A tryptophan stands on one helix of the target site, with a methionine and a phenylalanine nearby. The target is a glutathione transferase from Strongyloidea nematodes, and the binder is a 65-residue miniprotein. Every structure and outcome described here is computed, and none is measured.

Target sequence: MVEQKHSYTLHYFDLRGRGEPIRLILEYYGVKYEDNRIAMDDWPKHKADAPLGQVPYLVVDEGKLTLSQTLAICRYLAKSVRPNFGGATKSDAARCDMYADAFMDLFSIGAKKDALFEQKYPNQMKTLEDHLNDNGGNNFVGKKTLWCDLVALCVLSLLEETKADILHNYPDLHKFYMNMRIRCNTSLTR

Starting binder: PSEEERERLAKERTRLKREIFFTQMELEEELMDSGDEGDDPEIARLLRELKRLQRELAEVQRRMQ

Predicted structure:
């Protein structure tokens, strides 16, 4: 075990939402952190503490660094907690950014009862499935799990819970999802 | 509870969890968009709805025991 060099406190609401990719990254690599779950009716009291007036935000080393924005936090952690988790090359890092952004866009669509949801969703899901297959079906970038794969897992998990049977229409994304759950459960259960 | 009642309650539990999730997401969006005022009527409405749904879910879960 590599000795942990920093302390982390995550501030978000008591739900998975936009905080869950951050939690999954920390837990996937066994990073110790404080999970501060703010009650939603308490948020006005806490808004001034957030660097951009928004959750999630991460406090590092008791305030030496404070970051907002889910993917900025994920990217920071990906570079900080393990070598090459954010991509071994500039191109791999850029692709990881692209896929993480694409999945968070999909989250934003799926988190609403938008009347246009069914029209927007299939193109985005199929496009992501095609990219996965172009990379061999097991990871979005390279041959090892990168942080964009964990973002993908979180978003696909949310969609499976809120949009019945959606993954049946995307069998390669469904296979990726099931395999990623095993990878994460194996890391957590050992 | 009978098998039929357990199945009905399980379906209601699933429905309530989905409604709670969507209510929480709408509430998050309103909280992020709000200013410093503590009496936004839409936030108050969503908090009441969330509490109502959570009470309904708790009752369904109690009846499934």
């Amino acid at each position: 075990m590599v000795e942990q060099k920093h302390s982390y406190t995550l501030h978000y609401f008591d739900l998975r939402g936009r905080g869950e990719p951050i939690r999954l990254i920390l837990e996937y690599y066994g990073v110790k952190y404080e999970d501060n779950r703010i009650a939603m009716d308490d948020w006005p009291k806490h808004k001034a503490d957030a660097p951009l007036g928004q959750v999630p935000y991460l406090v590092v080393d008791e305030g030496k660094l404070t970051l907002s924005q889910t993917l900025a936090i994920c990217r920071y952690l990906a570079k900080s907690v393990r070598p090459n988790f954010g991509g071994a090359t500039k191109s791999d890092a850029a692709r990881c950014d692209m896929y993480a952004d694409a999945f968070m866009d999909l989250f934003s669509i799926g988190a609403k009862k938008d009347a246009l949801f069914e029209q927007k969703y299939p193109n985005q899901m199929k496009t992501l499935e095609d990219h996965l297959n172009d990379n061999g079906g097991n990871n979005f970038v390279g041959k090892k799990t990168l942080w964009c794969d964990l973002v993908a897992l979180c978003v696909l998990s949310l969609l499976e819970e809120t949009k019945a049977d959606i993954l049946h229409n995307y069998p390669d994304l469904h296979k990726f999802y099931m395999n990623m759950r095993i990878r994460c459960n194996t890391s957590l259960t050992r | 509870p009978s098998e039929e009642e357990r199945e009905r309650l399980a379906k209601e539990r699933t429905r309530l969890k989905r409604e709670i999730f969507f209510t929480q997401m709408e509430l998050e969006e309103e909280l992020m968009d709000s200013g410093d005022e503590g009496d936004d009527p839409e936030i108050a409405r969503l908090l009441r709805e969330l509490k109502r749904l959570q009470r309904e879910l708790a009752e369904v879960q109690r009846r499934m025991q």

Changed residues belong to the binder, and the partners they touch belong to the target. Each design is built from the current lead, initially the starting binder, and compared with it.

What does changing phenylalanine 22 to valine do? The ring, on the binder's first helix, rests against Ala111, Lys112 and Lys113.

Prediction: The design comes out ahead and becomes the current lead. Valine only grazes that stretch, and binder Glu19 loses its salt bridge to Lys113. However, binder Thr14 now meets Thr162 and Lys163, and binder Lys17 pairs with Glu161. Removing bulk may let the helix settle differently.

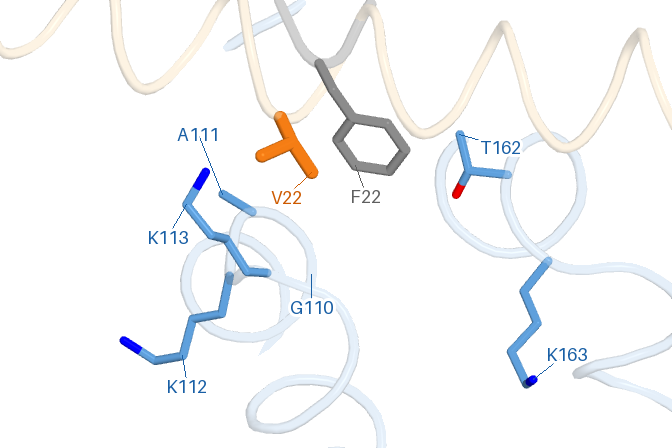
Phenylalanine 22 to valine near Ala111, Lys112 and Lys113, with the old side chain gray, the new one orange and target residues blue. The close-ups each come from a single predicted structure, whose polar contacts are dashed; the discussion ignores those that don't recur across predictions.

What about arginine 18 to glutamine, one turn earlier? Arginine hydrogen-bonds to the backbone of Gly110 and Lys112, pairs with Asp114, and lies against Phe117 and Thr162.

Prediction: This design falls far behind. Glutamine merely brushes Thr162 and Lys163, probably lacking the reach and charge to hold the target's loop.

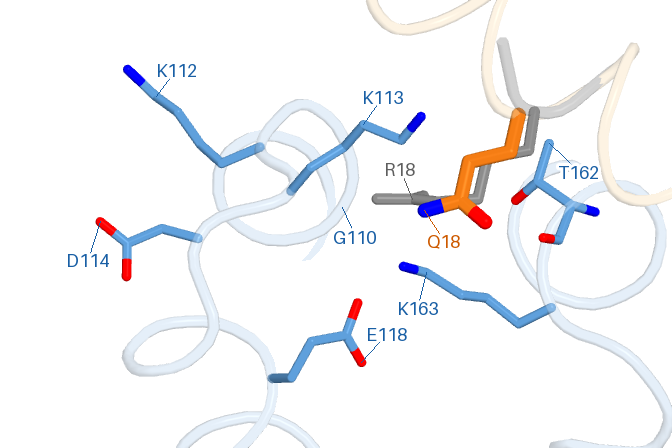
Arginine 18 to glutamine near Gly110, Lys112 and Asp114.

How does arginine 18 to lysine fare, given the same loop contacts to replace?

Prediction: It comes out about level, and arginine stays. Lysine keeps the Gly110 hydrogen bond and the Thr162 contact without pairing with Asp114. A long, positive donor, well suited to backbone oxygens, seems to be enough.

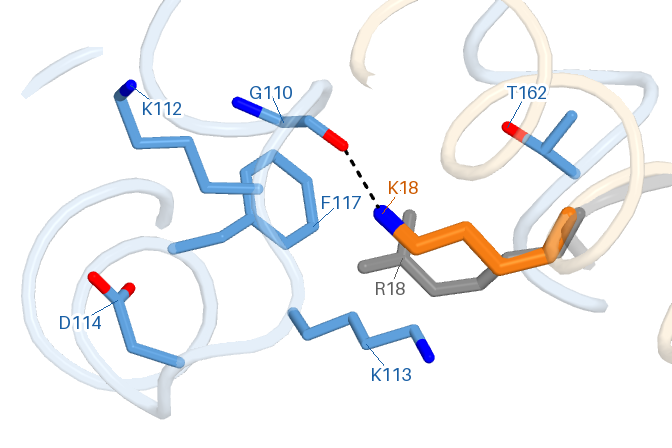
Arginine 18 to lysine near Gly110, Asp114 and Thr162.

What happens with lysine 17 to glutamate, leucine 27 to methionine, leucine 31 to lysine and leucine 50 to valine together? Lys17 pairs with Glu161, Leu27 touches Met40, and Leu31 nestles among Phe13, Met40 and Trp43. Leu50, on the second helix, skims Met40.

Prediction: The design lands far behind, with no reliable placement on the target. Like charges at Glu161 or a lysine in the greasy Trp43 patch could be responsible, but the changes cannot be separated.

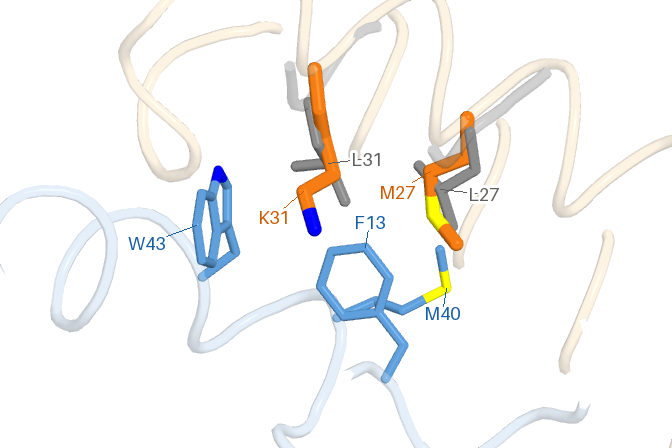
Leucine 31 to lysine and leucine 27 to methionine, laid onto the earlier pose beside Phe13, Met40 and Trp43.

Does glutamate 28 to aspartate matter? This first-helix glutamate hydrogen-bonds to Tyr12 and lies against both Tyr12 and Phe13.

Prediction: It puts the design far behind. Aspartate keeps Phe13 and pairs with the target's Arg18 but loses Tyr12, while binder Met32 loses Phe13 and Trp43. A short, charged side chain may sit poorly beside this aromatic surface.

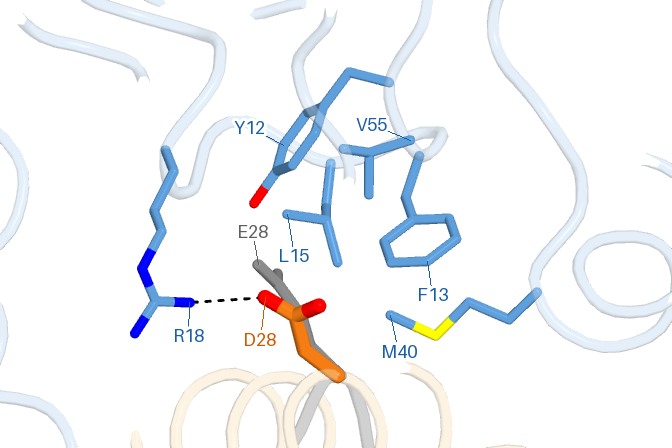
Glutamate 28 to aspartate near the target's Tyr12, Phe13 and Arg18.

And glutamate 26 to aspartate, on the same helix, where glutamate forms a salt bridge with Lys113?

Prediction: The two are roughly even, so glutamate remains. Aspartate makes the same bridge, presumably because the flexible lysine accommodates either length.

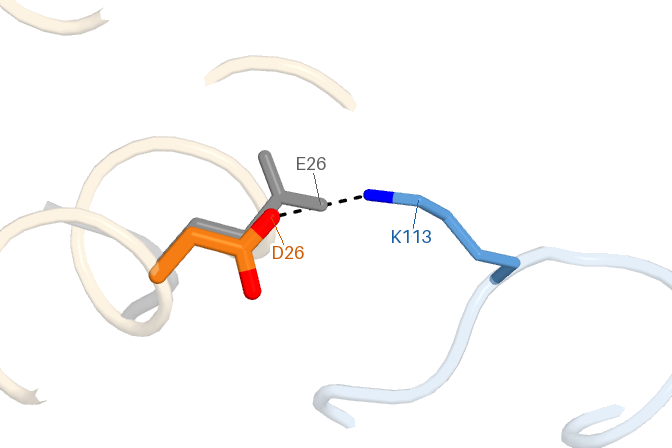
Glutamate 26 to aspartate beside Lys113.

What follows from arginine 18 to tyrosine, replacing the residue that bonds to Gly110, Lys112 and Asp114?

Prediction: The design comes out behind. Tyrosine rests on Thr162 but makes none of those bonds, suggesting that a rigid, neutral ring cannot engage the loop.

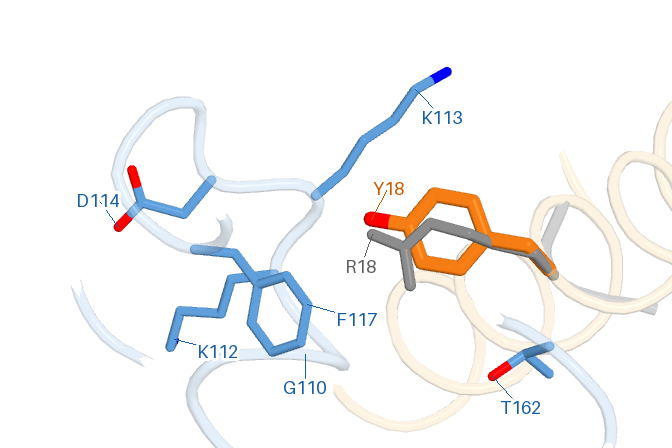
Arginine 18 to tyrosine near Gly110, Asp114 and Thr162.

How about arginine 18 to methionine, at that same contact with the loop and Thr162?

Prediction: Methionine trails far behind. It lies against Thr162 and Lys163 but cannot donate a hydrogen bond. Length without a positive tip appears insufficient, though the contacts do not explain why tyrosine loses less.

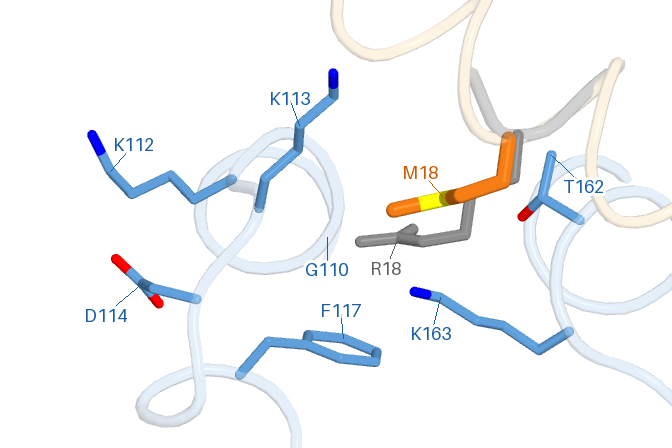
Arginine 18 to methionine near Gly110, Thr162 and Lys163.

What comes of combining arginine 18 to glutamine, phenylalanine 21 to leucine, leucine 27 to arginine and aspartate 36 to serine? Arg18 holds the loop, and Phe21 sits among Phe107, Gly110, Ala111 and Leu158. Leu27 touches Met40, and Asp36, between the binder's helices, grazes Pro44.

Prediction: The combination ends far behind, and its pose is uncertain. Glutamine 18 is already costly alone, so little can be concluded about the others.

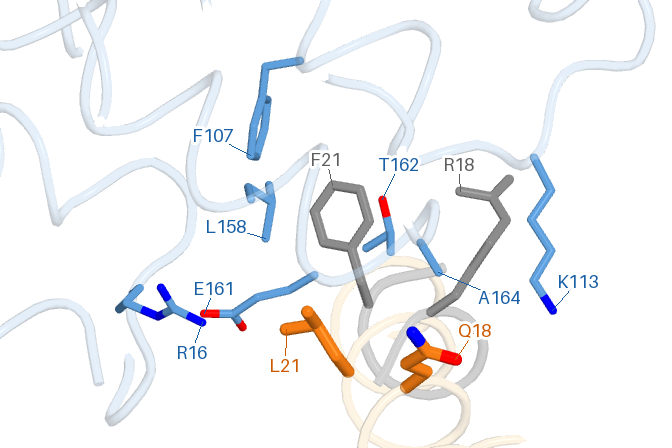
Phenylalanine 21 to leucine and arginine 18 to glutamine near Phe107, Leu158 and Thr162.

What about lysine 17 to asparagine, phenylalanine 21 to tryptophan, glutamate 28 to isoleucine and methionine 32 to histidine, all on the first helix? Lys17 pairs with Glu161, Phe21 lies between Phe107 and Leu158, and Glu28 bonds to Tyr12. Met32 touches Phe13, Trp43, Gln54 and Val55.

Prediction: This design comes out ahead, and all four changes carry into the current lead. Asparagine bonds to the Glu161 backbone, and tryptophan extends to Leu159 and Thr162. Isoleucine trades Tyr12 for nonpolar contact with Phe13, Leu15 and Met40, while histidine adds a bond to the Val55 backbone. Binder Arg18 lets go of Asp114, and binder Glu26 of Lys113. Fuller packing and backbone bonds may outweigh the lost salt bridges, though this design singles out no one change.

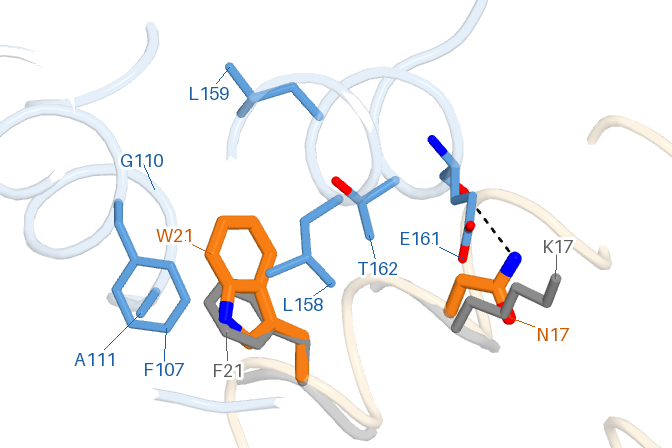
Phenylalanine 21 to tryptophan and lysine 17 to asparagine near Phe107, Leu159, Glu161 and Thr162.

How do arginine 18 to alanine, valine 22 to isoleucine, leucine 27 to phenylalanine and leucine 31 to isoleucine fare together? Arg18 bonds to the Gly110 and Lys112 backbone, and Val22 touches Ala111 through Lys113. Both leucines meet Met40, with Leu31 also against Phe13 and Trp43.

Prediction: The design drops far behind as the binder shifts. Phenylalanine reaches Phe13 and Trp43, but alanine holds nothing steadily, Ile31 loses Met40, and binder Thr14 leaves the target. Losing the donor at 18 is one plausible cause.

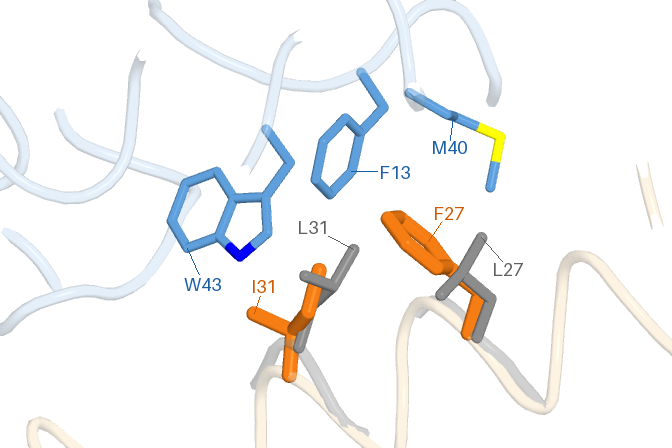
Leucine 31 to isoleucine and leucine 27 to phenylalanine beside Phe13, Met40 and Trp43, with the old binder laid onto the new pose.

What does tryptophan 21 to phenylalanine do alone? Tryptophan touches Phe107, Gly110, Ala111, Leu158, Leu159 and Thr162.

Prediction: It comes out behind. The smaller ring gives up Leu159 and Thr162, so tryptophan probably fills this largely nonpolar pocket better.

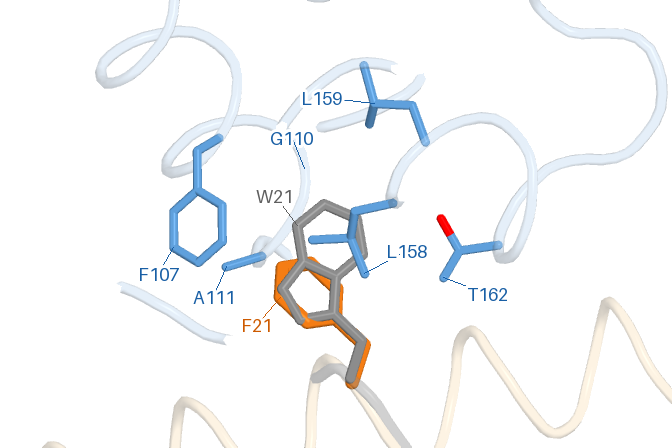
Tryptophan 21 to phenylalanine among Phe107, Leu158, Leu159 and Thr162.

Does glutamine 61 to leucine register? This second-helix residue has no lasting contact with the target.

Prediction: There is little difference, and glutamine stays. Leucine does not engage the target either.

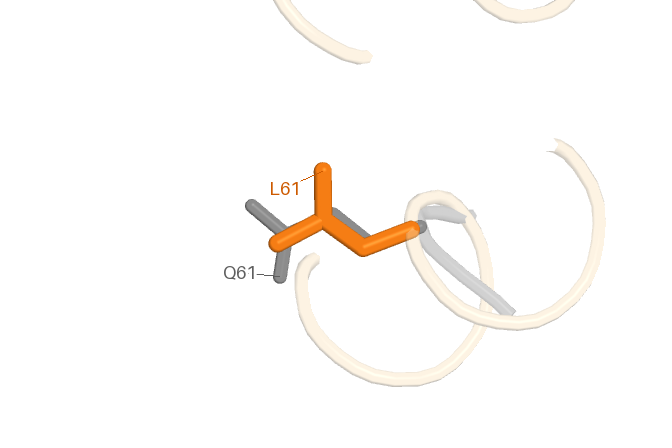
Glutamine 61 to leucine, with no target residue close enough to draw.

What if tryptophan 21 to phenylalanine comes with glutamine 24 to alanine, aspartate 33 to alanine and lysine 51 to arginine? Trp21 fills its pocket, Gln24 rests on Leu15, Asp33 grazes the target's Lys47, and Lys51 has no steady partner.

Prediction: The design finishes about level and is not kept. Phenylalanine again loses Leu159 and Thr162, and the alanines make only faint contact. Arginine pairs with Asp41, and binder Leu50 meets Met40. These second-helix gains may offset the smaller ring.

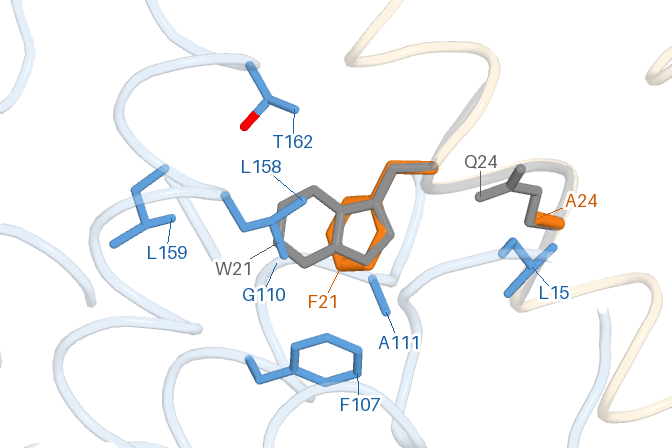
Tryptophan 21 to phenylalanine and glutamine 24 to alanine near Leu15, Phe107 and Leu158.

What about leucine 47 to tyrosine, where the binder's second helix leans on Met40?

Prediction: Tyrosine leaves the design far behind, without a dependable pose. The larger ring may crowd Met40 or disturb the binder's own helix packing.

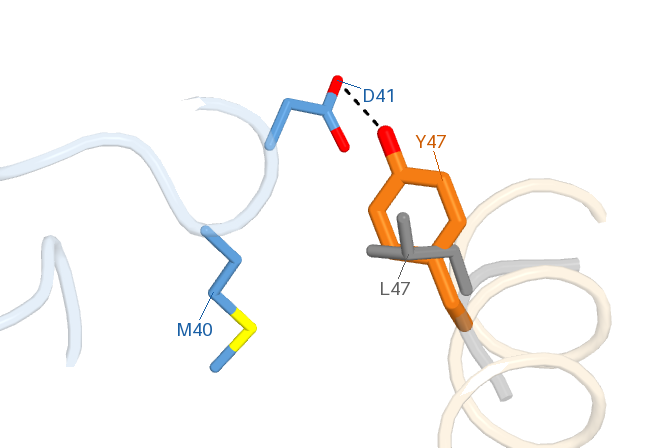
Leucine 47 to tyrosine near Met40 and Asp41.

What results from asparagine 17 to aspartate, arginine 18 to phenylalanine, valine 22 to glutamate and leucine 31 to tryptophan? Asn17 and Arg18 bond to the target's backbone, Val22 touches Ala111 through Lys113, and Leu31 occupies the Trp43 patch.

Prediction: The binder moves and comes out far behind. Glutamate pairs with Lys113 and tryptophan keeps the patch, but positions 17 and 18 lose their backbone bonds and binder Thr14 detaches. That end of the helix probably loses its anchoring, with the blame undivided.

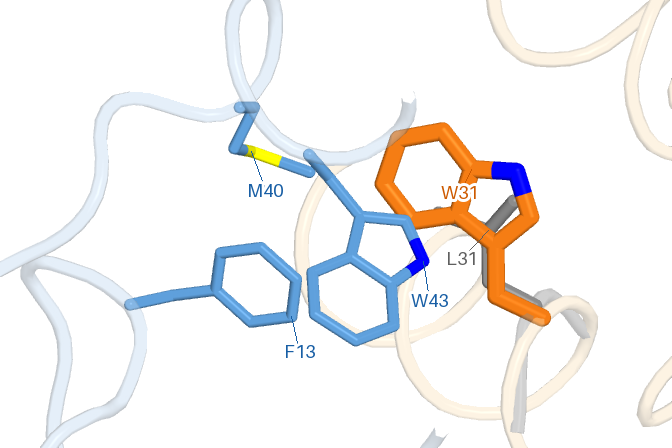
Leucine 31 to tryptophan beside Phe13, Met40 and Trp43, with the old binder laid onto the new pose.

How does lysine 51 to arginine fare alone, at a second-helix position with no steady target contact?

Prediction: It runs about even, and lysine stays. The Asp41 bridge does not hold here, so it seems to depend on accompanying changes.

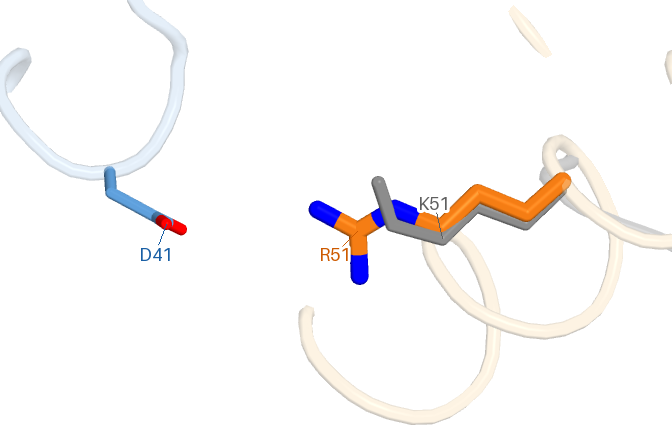
Lysine 51 to arginine near Asp41.

The best design overall carries Asn17, Trp21, Val22, Ile28 and His32. It comes out far ahead of the start in the prediction, with a confidently modelled interface.

Final binder: PSEEERERLAKERTRLNREIWVTQMELIEELHDSGDEGDDPEIARLLRELKRLQRELAEVQRRMQ

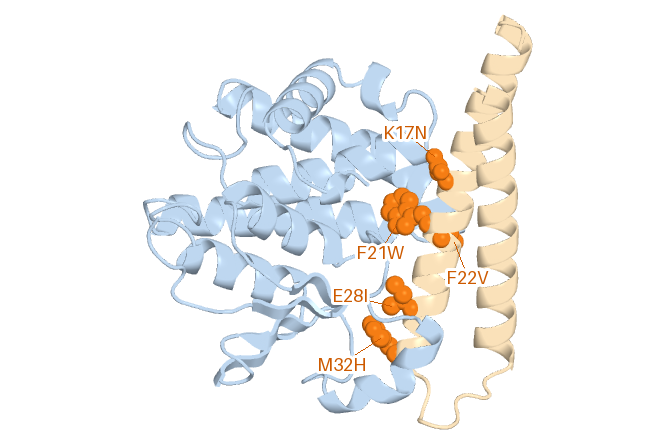
The final complex, with the target pale blue, the binder pale orange and side chains that differ from the start as orange spheres.

The predictions favor a binder whose first helix carries most of the interface. Position 18 wants a long, positive donor, arginine or lysine, for the target's Gly110 backbone. Position 21 prefers a large aromatic, especially tryptophan, between Phe107 and Leu158, and position 22 does better with valine than phenylalanine. Nonpolar Leu27, Ile28 and Leu31 cover the target's Phe13, Met40 and Trp43 patch, while Asn17 and His32 add backbone hydrogen bonds, though support for these five comes only from combined changes. On the second helix, Leu47 suits the target's Met40. The predictions argue against neutral residues at 18, aspartate at 28 and tyrosine at 47, and extra salt bridges appear unable to make up for lost packing and backbone bonds.